Side chains at the modelled interface between an antibody and a RidA family protein

The surface covered by this binder is built mostly from helices, with a few loop residues at its rim. It mixes greasy patches with charged side chains of both signs, so a binder must bury the first and pair the second. The target is a RidA family protein from Listeria booriae, and the binder is an antibody Fv with one heavy and one light chain. Structures and outcomes here are all computed, not measured: each effect came from comparing how a structure prediction model scored the interfaces. Residues are numbered sequentially along each chain shown.

Target sequence: MKKSRNPKNIHPPLANYVHQIEINNPMKVLILSGQIGMNQEQVIPNDSVEQWEIALANIKANIEAANLEVADITKMTFYVVEPIESSIRGSILDNFFAGHKPCMTYLQIKALANPALKVEIDVEIYK

Starting antibody: VH: EVQLVESGGGLVQPGGSLRLSCAASGFIFSYFGMSWVRQAPGKGPEWVANISRSGSSIHYVDSVKGRFTISRDNAKNSLYLQMNSLRAEDTAVYYCARQIFFRYFLDYWGQGTLVTVSS VL: DIQMTQSPSSLSASVGDRVTVTCRASEFIHKDLNWYQQKPGKAPKVLIYAAKFLQSGVPSRFSGSGSGTDFTLTISSLQPEDFATYYCQQDRSYPLTFGQGTKLEIK

Backbone model:
């Protein structure tokens, strides 16, 4: 079973994430390769927000192919070349997670392997 | 506070054209994808088309492909539907609707504009 | 295209009743199912998204359940203002499609 905690003797979470998720005897582990804002036609839109939406849709498709759901996500790591506005990011993630709070790491980085990419997202699931 | 106001409906003969407009206010229009949805009298809604926030992604229901063109002008906070080669089956109330990020439910709808196609 | 079939097509119920409306998808849509309420002369209003989550401002008497192909909207204690037509809508794939609707009459 998974147990989320925010220890009270450290700073509170600064966004909609939890400090930790304890996992005892996971029955299933799913690790994704980094997901990018490329659609099935191999198009990468210039708009950063559209790349985020595609990357998250690709994550959902991967998770569902393993008979899991977004609420099973344990850890998510964001590698961001071109940040999007924080209120837009908050809205996108709130709709994607629909109340679920995984562990998160968010990094602004210099570049991704393809210079057209503005975001890449890693996902780990322990269920 | 979110308002979507459609205009441009009316009576038109089969084969004719109309251009619908939707004026948006109360939110940052350029942040959202938009849809057109129509509803024939006594029927359920039918999704017609959508357009992404930048206009780079557009989808249509098969029955309107090649006849209808969705577009947007983010500087004017406006969504458009150009309807050509109209048919009797296109008769409906046309709504513009705001599309939520990632999930494609339609969280705010206008009051609609009636399009009637008859001889 | 994914076809959405609602049942019943209409129903009558009394204030305070628990009512259920069902929606069936022609193929597996996981939880990509939304519910709308439409009152006469008005545009539809979203109630439920992702099968079970209430949209902001929707009363807690509304709930949704299901996954895969079979979905249910439940009103736990019917109120007079709940007289309306209810539509399900899938957002799994284009074209986005709605059910034919369920008309709820308060008796």

In the starting model, heavy Phe101 and Phe102 packed against the target's greasy helix residues, and heavy Arg53 formed a salt bridge with the target's Asp47. Light Lys31, Asp32 and Arg92 paired with the target's Glu69, Lys60 and Glu64. This was the first incumbent; each design below altered the incumbent of its moment.

The first design carried heavy F102Q, in the third heavy-chain loop. For this binder, association with the target was predicted to be strongly disfavored relative to the incumbent, which stayed. Phe102 had packed on the target's Leu56, Ala57, Lys60 and Phe96, while its backbone hydrogen-bonded to Glu53. The model placed Gln102 without confidence, so its contacts are unknown. A polar side chain probably suits that greasy pocket poorly.

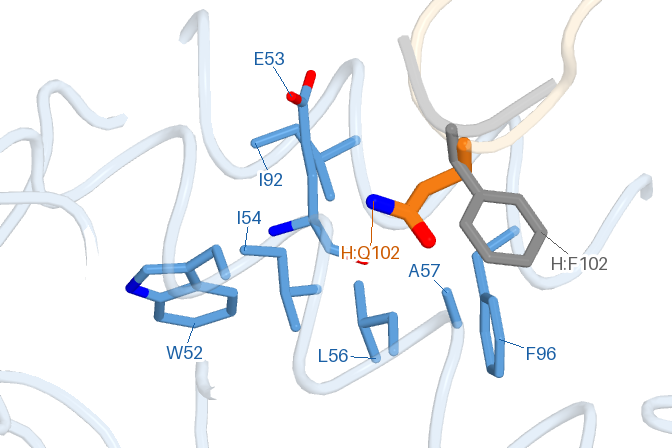
Heavy F102Q with target residues Trp52, Glu53, Ile54, Leu56, Ala57, Ile92 and Phe96; old side chain gray, new one orange, target blue. Throughout, dashed lines are the polar contacts of just the one model drawn; a bond that most other predictions lack is treated as absent in the text.

Next door came heavy R103H. A quick pass suggested that it would hurt predicted binding badly, and the incumbent was kept. The Arg103 side chain had hydrogen-bonded to the backbone of the target's Asn95 and Phe96, despite sitting near the like-charged Lys60. His103 had no reliable placement. Being shorter, it may not have reached the same partners.

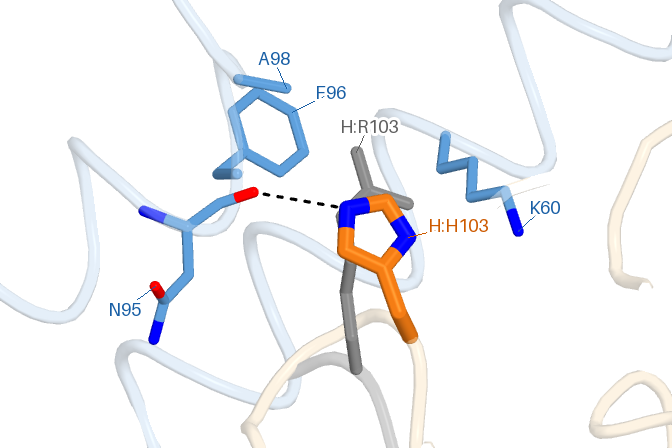
Heavy R103H beside target residues Lys60, Asn95, Phe96 and Ala98.

The following design joined heavy S52N/F101I/R103I. Set against the incumbent, it was predicted to be far worse, and it was dropped. Ser52 had hydrogen-bonded to the target's Glu50, Phe101 had packed on Ile88, Ser91 and Ile92, and Arg103 had held the Asn95 and Phe96 backbone. None of the replacements was placed confidently. Ile103 cannot hydrogen-bond through its side chain, a likely cost, but the three changes cannot be separated.

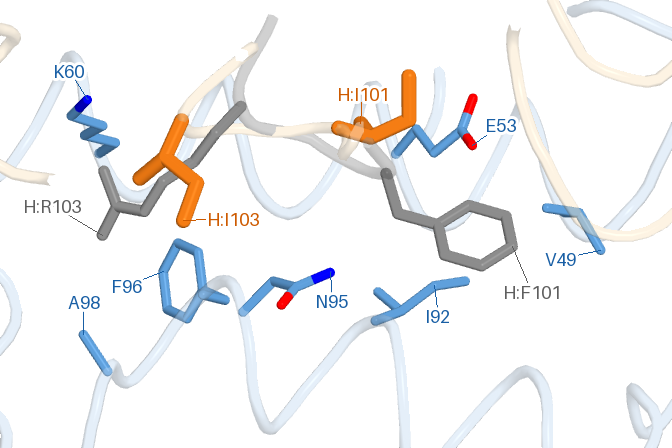
Heavy F101I and R103I with target residues Val49, Glu53, Lys60, Ile92, Asn95, Phe96 and Ala98.

Attention moved to the first light-chain loop with light D32S. In the simulated complex, this variant was predicted to bind far less favorably than the incumbent, which remained. Asp32 had formed a salt bridge with the target's Lys60, although it also lay near the like-charged Glu64. Ser32 had no dependable pose. Serine carries no charge, so the salt bridge could not survive, which probably explains the loss.

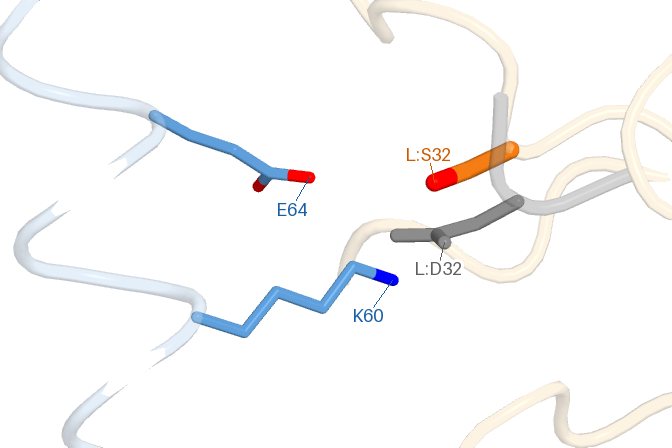
Light D32S with target residues Lys60 and Glu64.

Another design combined heavy S52G with light H30Y/K31R. Here the set was predicted to lower binding sharply, and the incumbent stood. Ser52 had hydrogen-bonded to the target's Glu50, light His30 had packed on Glu64, and Lys31 had bridged to Glu69. The new side chains were not confidently placed. Gly52 has no side chain with which to hydrogen-bond, but K31R kept the positive charge, and the model does not show which change did the harm.

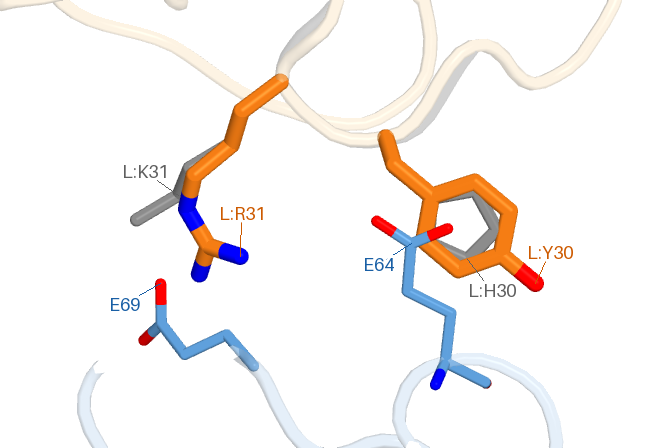
Light H30Y and K31R, laid onto the earlier design's pose, with target residues Glu64 and Glu69.

Then came heavy Y31E, in the first heavy-chain loop. In the binder, this change was predicted to weaken binding to the target greatly, so it was not carried forward. Tyr31 had packed on the target's Ile88. The position of Glu31 was uncertain, but a charged side chain is likely a poor partner for a greasy isoleucine.

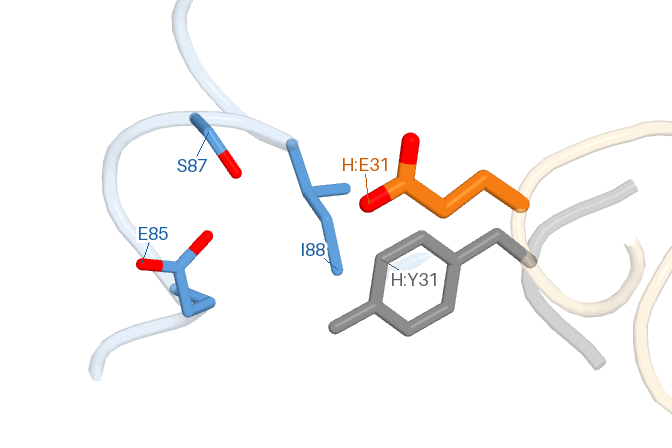
Heavy Y31E with target residues Glu85, Ser87 and Ile88.

The same position was altered again in heavy Y31N/S52R with light D32E. For this binder, association was predicted to be heavily disfavored relative to the incumbent, which was retained. The starting contacts at stake were Tyr31 with the target's Ile88, Ser52 with Glu50, and Asp32 with Lys60. No replacement had a trustworthy pose. D32E preserved the negative charge but lengthened the side chain, so charge alone may not be enough there; the blame cannot be assigned.

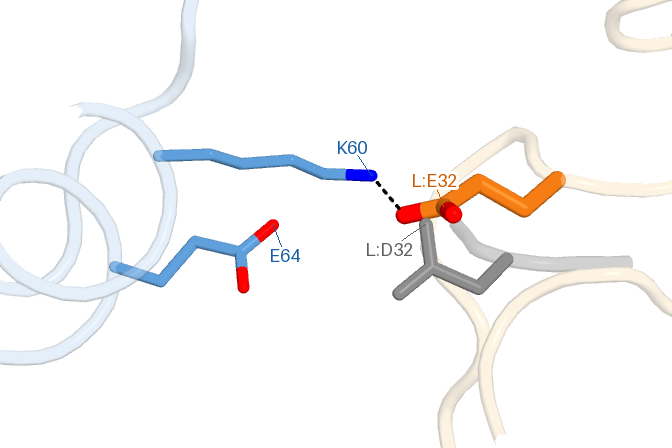
Light D32E with target residues Lys60 and Glu64.

Light F53A shrank a side chain in the second light-chain loop. A quick pass suggested that it would help predicted binding, and it became the new incumbent. Phe53 had packed on the target's Ala98; Ala53 made only a marginal contact there. Elsewhere, heavy Arg103 no longer sat close to the like-charged Lys60. That easing may have contributed, though the contacts do not fully explain the gain.

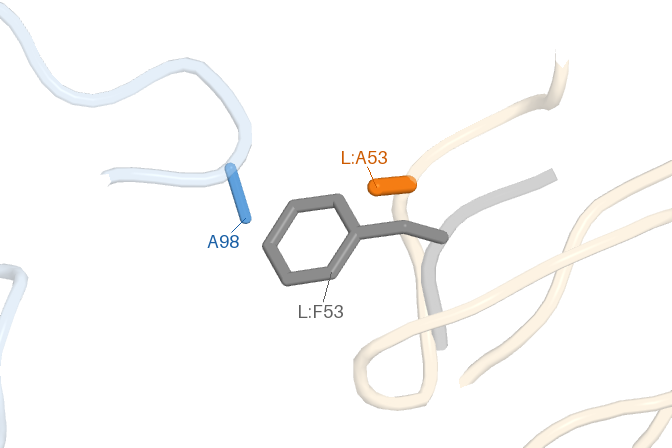
Light F53A with target residue Ala98.

On this new background, heavy R103N was tried. Against the incumbent it was predicted to be far worse, and it was set aside. Arg103 had hydrogen-bonded to the backbone of both Asn95 and Phe96 in the target; Asn103 kept only the bond to Asn95. Neighboring Phe101 also lost its packing on Val49, Ile88 and Ser91. The shorter side chain probably could not hold both backbone partners.

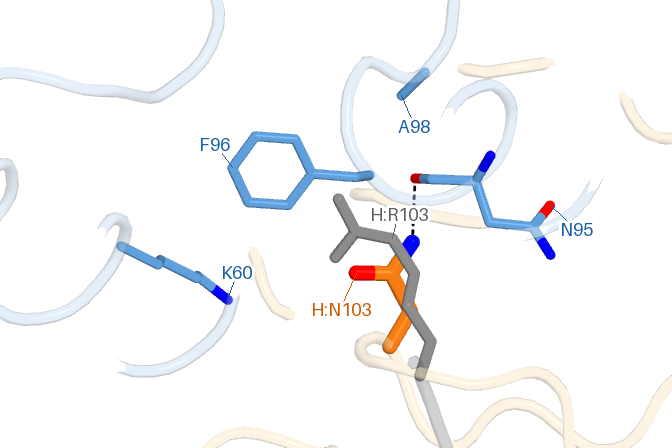
Heavy R103N with target residues Lys60, Asn95, Phe96 and Ala98.

Light Y49H tested a framework residue at the edge of the interface. In the simulated complex, it was predicted to bind far less favorably than the incumbent, which stayed in place. Tyr49 had packed on the target's Ala98, whereas His49 only grazed Asn95 and Ala98. The smaller, more polar ring probably covered that spot less well.

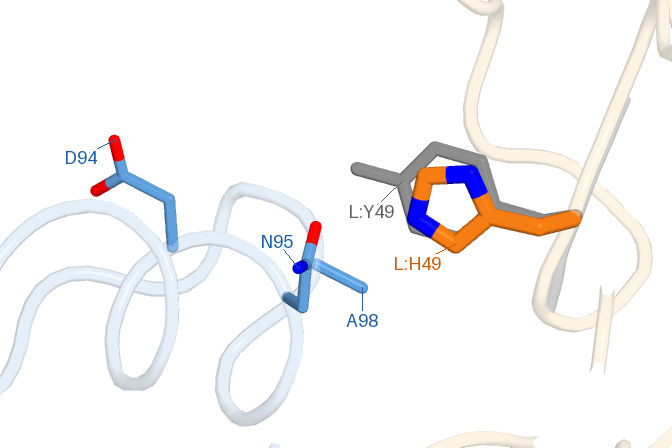
Light Y49H with target residues Asp94, Asn95 and Ala98.

Three heavy-chain changes came together in Y31H/S52N/F101L. Here the combination was predicted to raise binding, and it became the incumbent. His31 kept the packing on the target's Ile88, and Asn52 hydrogen-bonded to Glu50, which Ser52 had hardly touched in the previous incumbent. Leu101 kept its packing on Ile92 and its backbone hydrogen bond to Asn95, but gave up Val49, Ile88 and Ser91. Arg53 and Ser54 also lost contacts with Glu50. The firmer Asn52 contact may have helped, but no single change can take the credit.

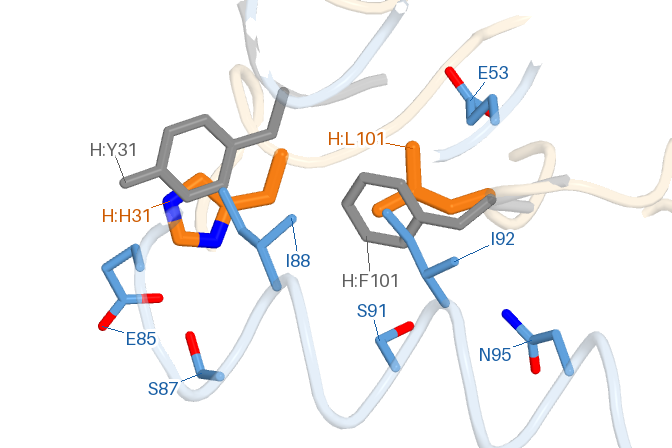
Heavy F101L and Y31H with target residues Glu53, Glu85, Ser87, Ile88, Ser91, Ile92 and Asn95.

The next design joined heavy F102M with light A50L/A53M. In the binder, this set was predicted to weaken binding to the target, and the incumbent was kept. Met102 packed on the target's Glu53, Leu56 and Ile92, but lost Ala57, Lys60, Phe96 and the backbone bond to Glu53. Leu50 still made only slight contact with Ala98, while Met53 packed on it. Light Lys31 and Tyr49 lost packing, and heavy Arg103 moved back near Lys60. Losing the aromatic ring at 102 may have mattered, though the changes were not separated.

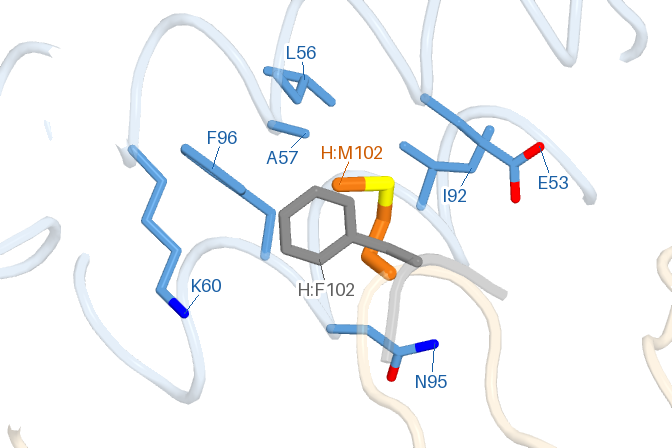
Heavy F102M with target residues Glu53, Leu56, Ala57, Lys60, Ile92, Asn95 and Phe96.

Light H30W enlarged a side chain in the first light-chain loop. For this binder, association was predicted to be about on par with the incumbent, which was not replaced. His30 had packed on the target's Glu64; Trp30 did so too and added Asn67. The extra contact with a polar residue apparently brought little.

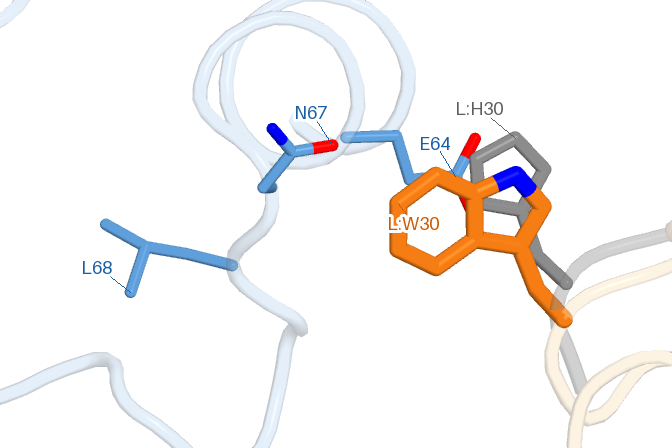
Light H30W with target residues Glu64, Asn67 and Leu68.

Heavy S56T/F102Y/R103G followed. A quick pass suggested that the trio would hurt predicted binding, and the incumbent remained. Thr56 barely met the target's Glu50, to which Ser56 had hydrogen-bonded. Tyr102 kept much of the packing and the backbone bond to Glu53, but lost Lys60 and gained Ile92. Gly103 made no steady contact, having no side chain to replace Arg103's bonds to the Asn95 and Phe96 backbone. That is a plausible cause, not an isolated one.

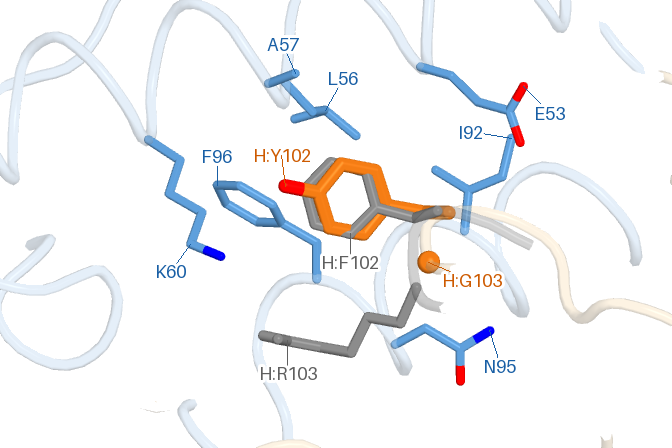
Heavy F102Y and R103G with target residues Glu53, Leu56, Ala57, Lys60, Ile92, Asn95 and Phe96.

Heavy L101E put a charge in the third heavy-chain loop. Compared with the incumbent, it was predicted to be far worse, and it went no further. Leu101 had packed on the target's Ile92, with its backbone bonded to Asn95. Glu101 had no reliable pose; its charge probably sat badly beside a greasy residue.

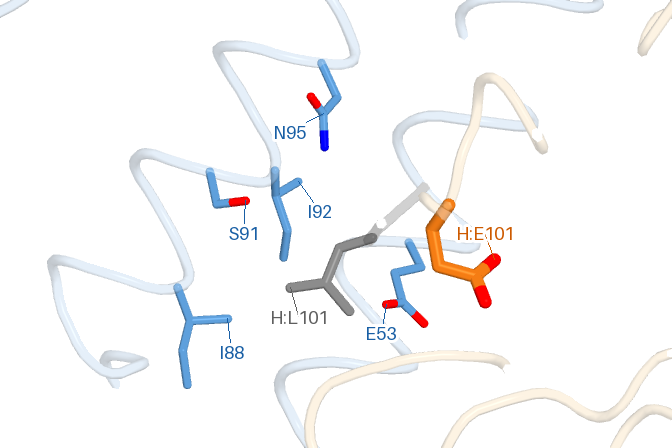
Heavy L101E with target residues Glu53, Ile88, Ser91, Ile92 and Asn95.

Heavy I100M exchanged one greasy side chain for another. In the simulated complex, this variant was predicted to bind more favorably than the incumbent, and it took over that role. Ile100 and Met100 both packed on the target's Asn95, so the listed contacts do not explain the gain.

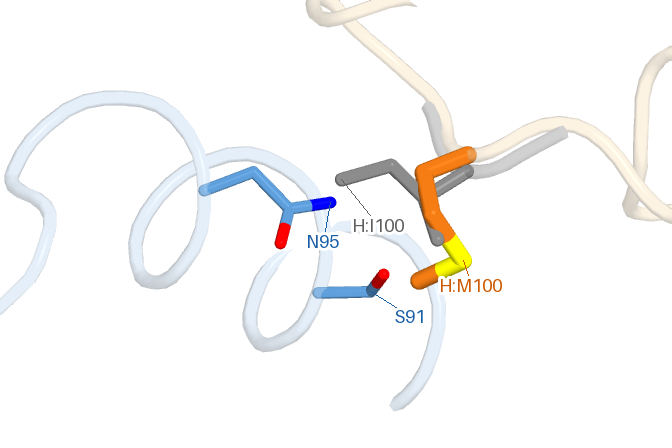
Heavy I100M with target residues Ser91 and Asn95.

The last design combined heavy L101I/F102Y with light Y49H. Here the set was predicted to lower binding greatly, and the incumbent stood. Ile101 packed on the target's Val49, Glu53 and Ile92, more partners than Leu101 had. Tyr102 lost Lys60, His49 hardly touched Asn95, and light Lys31 lost its packing on Glu69. Y49H had also scored far worse alone, so it may account for much of the drop.

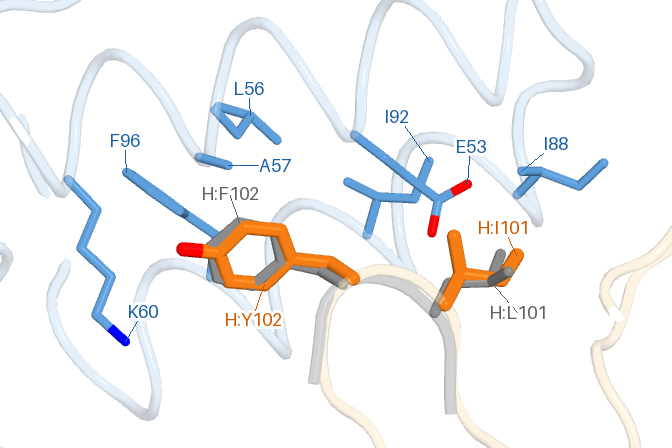
Heavy F102Y and L101I with target residues Glu53, Leu56, Ala57, Lys60, Ile88, Ile92 and Phe96.

The best design overall therefore carried heavy Y31H/S52N/I100M/F101L and light F53A, and was predicted to bind far better than the starting antibody.

Final antibody: VH: EVQLVESGGGLVQPGGSLRLSCAASGFIFSHFGMSWVRQAPGKGPEWVANINRSGSSIHYVDSVKGRFTISRDNAKNSLYLQMNSLRAEDTAVYYCARQMLFRYFLDYWGQGTLVTVSS VL: DIQMTQSPSSLSASVGDRVTVTCRASEFIHKDLNWYQQKPGKAPKVLIYAAKALQSGVPSRFSGSGSGTDFTLTISSLQPEDFATYYCQQDRSYPLTFGQGTKLEIK

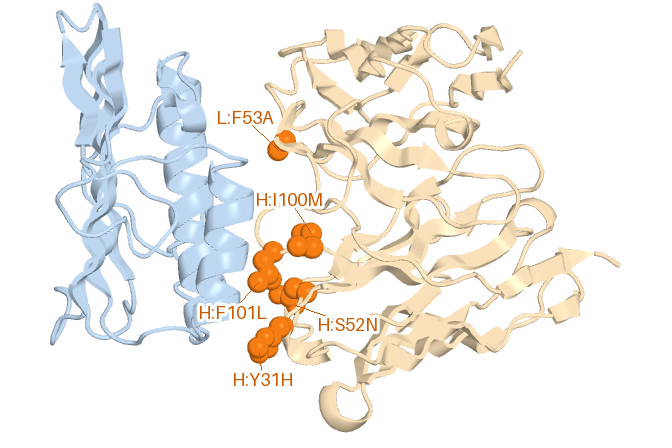
The whole final complex, with the target pale blue, the binder pale orange, and side chains that differ from the start as orange spheres.

For this target, the predictions favored a heavy-chain third loop with Phe at 102, buried among Leu56, Ala57, Lys60 and Phe96; Gln failed alone, and Met and Tyr appeared only in losing combinations. They favored Arg at 103, whose side chain reached the backbone of Asn95 and Phe96, over every replacement tried. At 101 a greasy side chain looked necessary but not sufficient: Leu came with a gain, Ile only with losses, and Glu failed alone. Met at 100 was favored over Ile. At heavy 31, an aromatic ring against Ile88 appeared safer than Glu. Asn at 52 appeared in both a losing and a winning set, so its value remains open.

On the light chain, the predictions favored Asp at 32 to pair with Lys60, Tyr at 49 against Ala98, and a small Ala at 53 rather than Phe. Position 30 tolerated Trp without benefit. Lys31 and Arg92, which paired with Glu69 and Glu64, are sensible to keep, though neither was tested alone. Above all, the predictions warn against placing charge beside Ile88 or Ile92, polarity in the Phe102 pocket, or a shortened side chain at Arg103.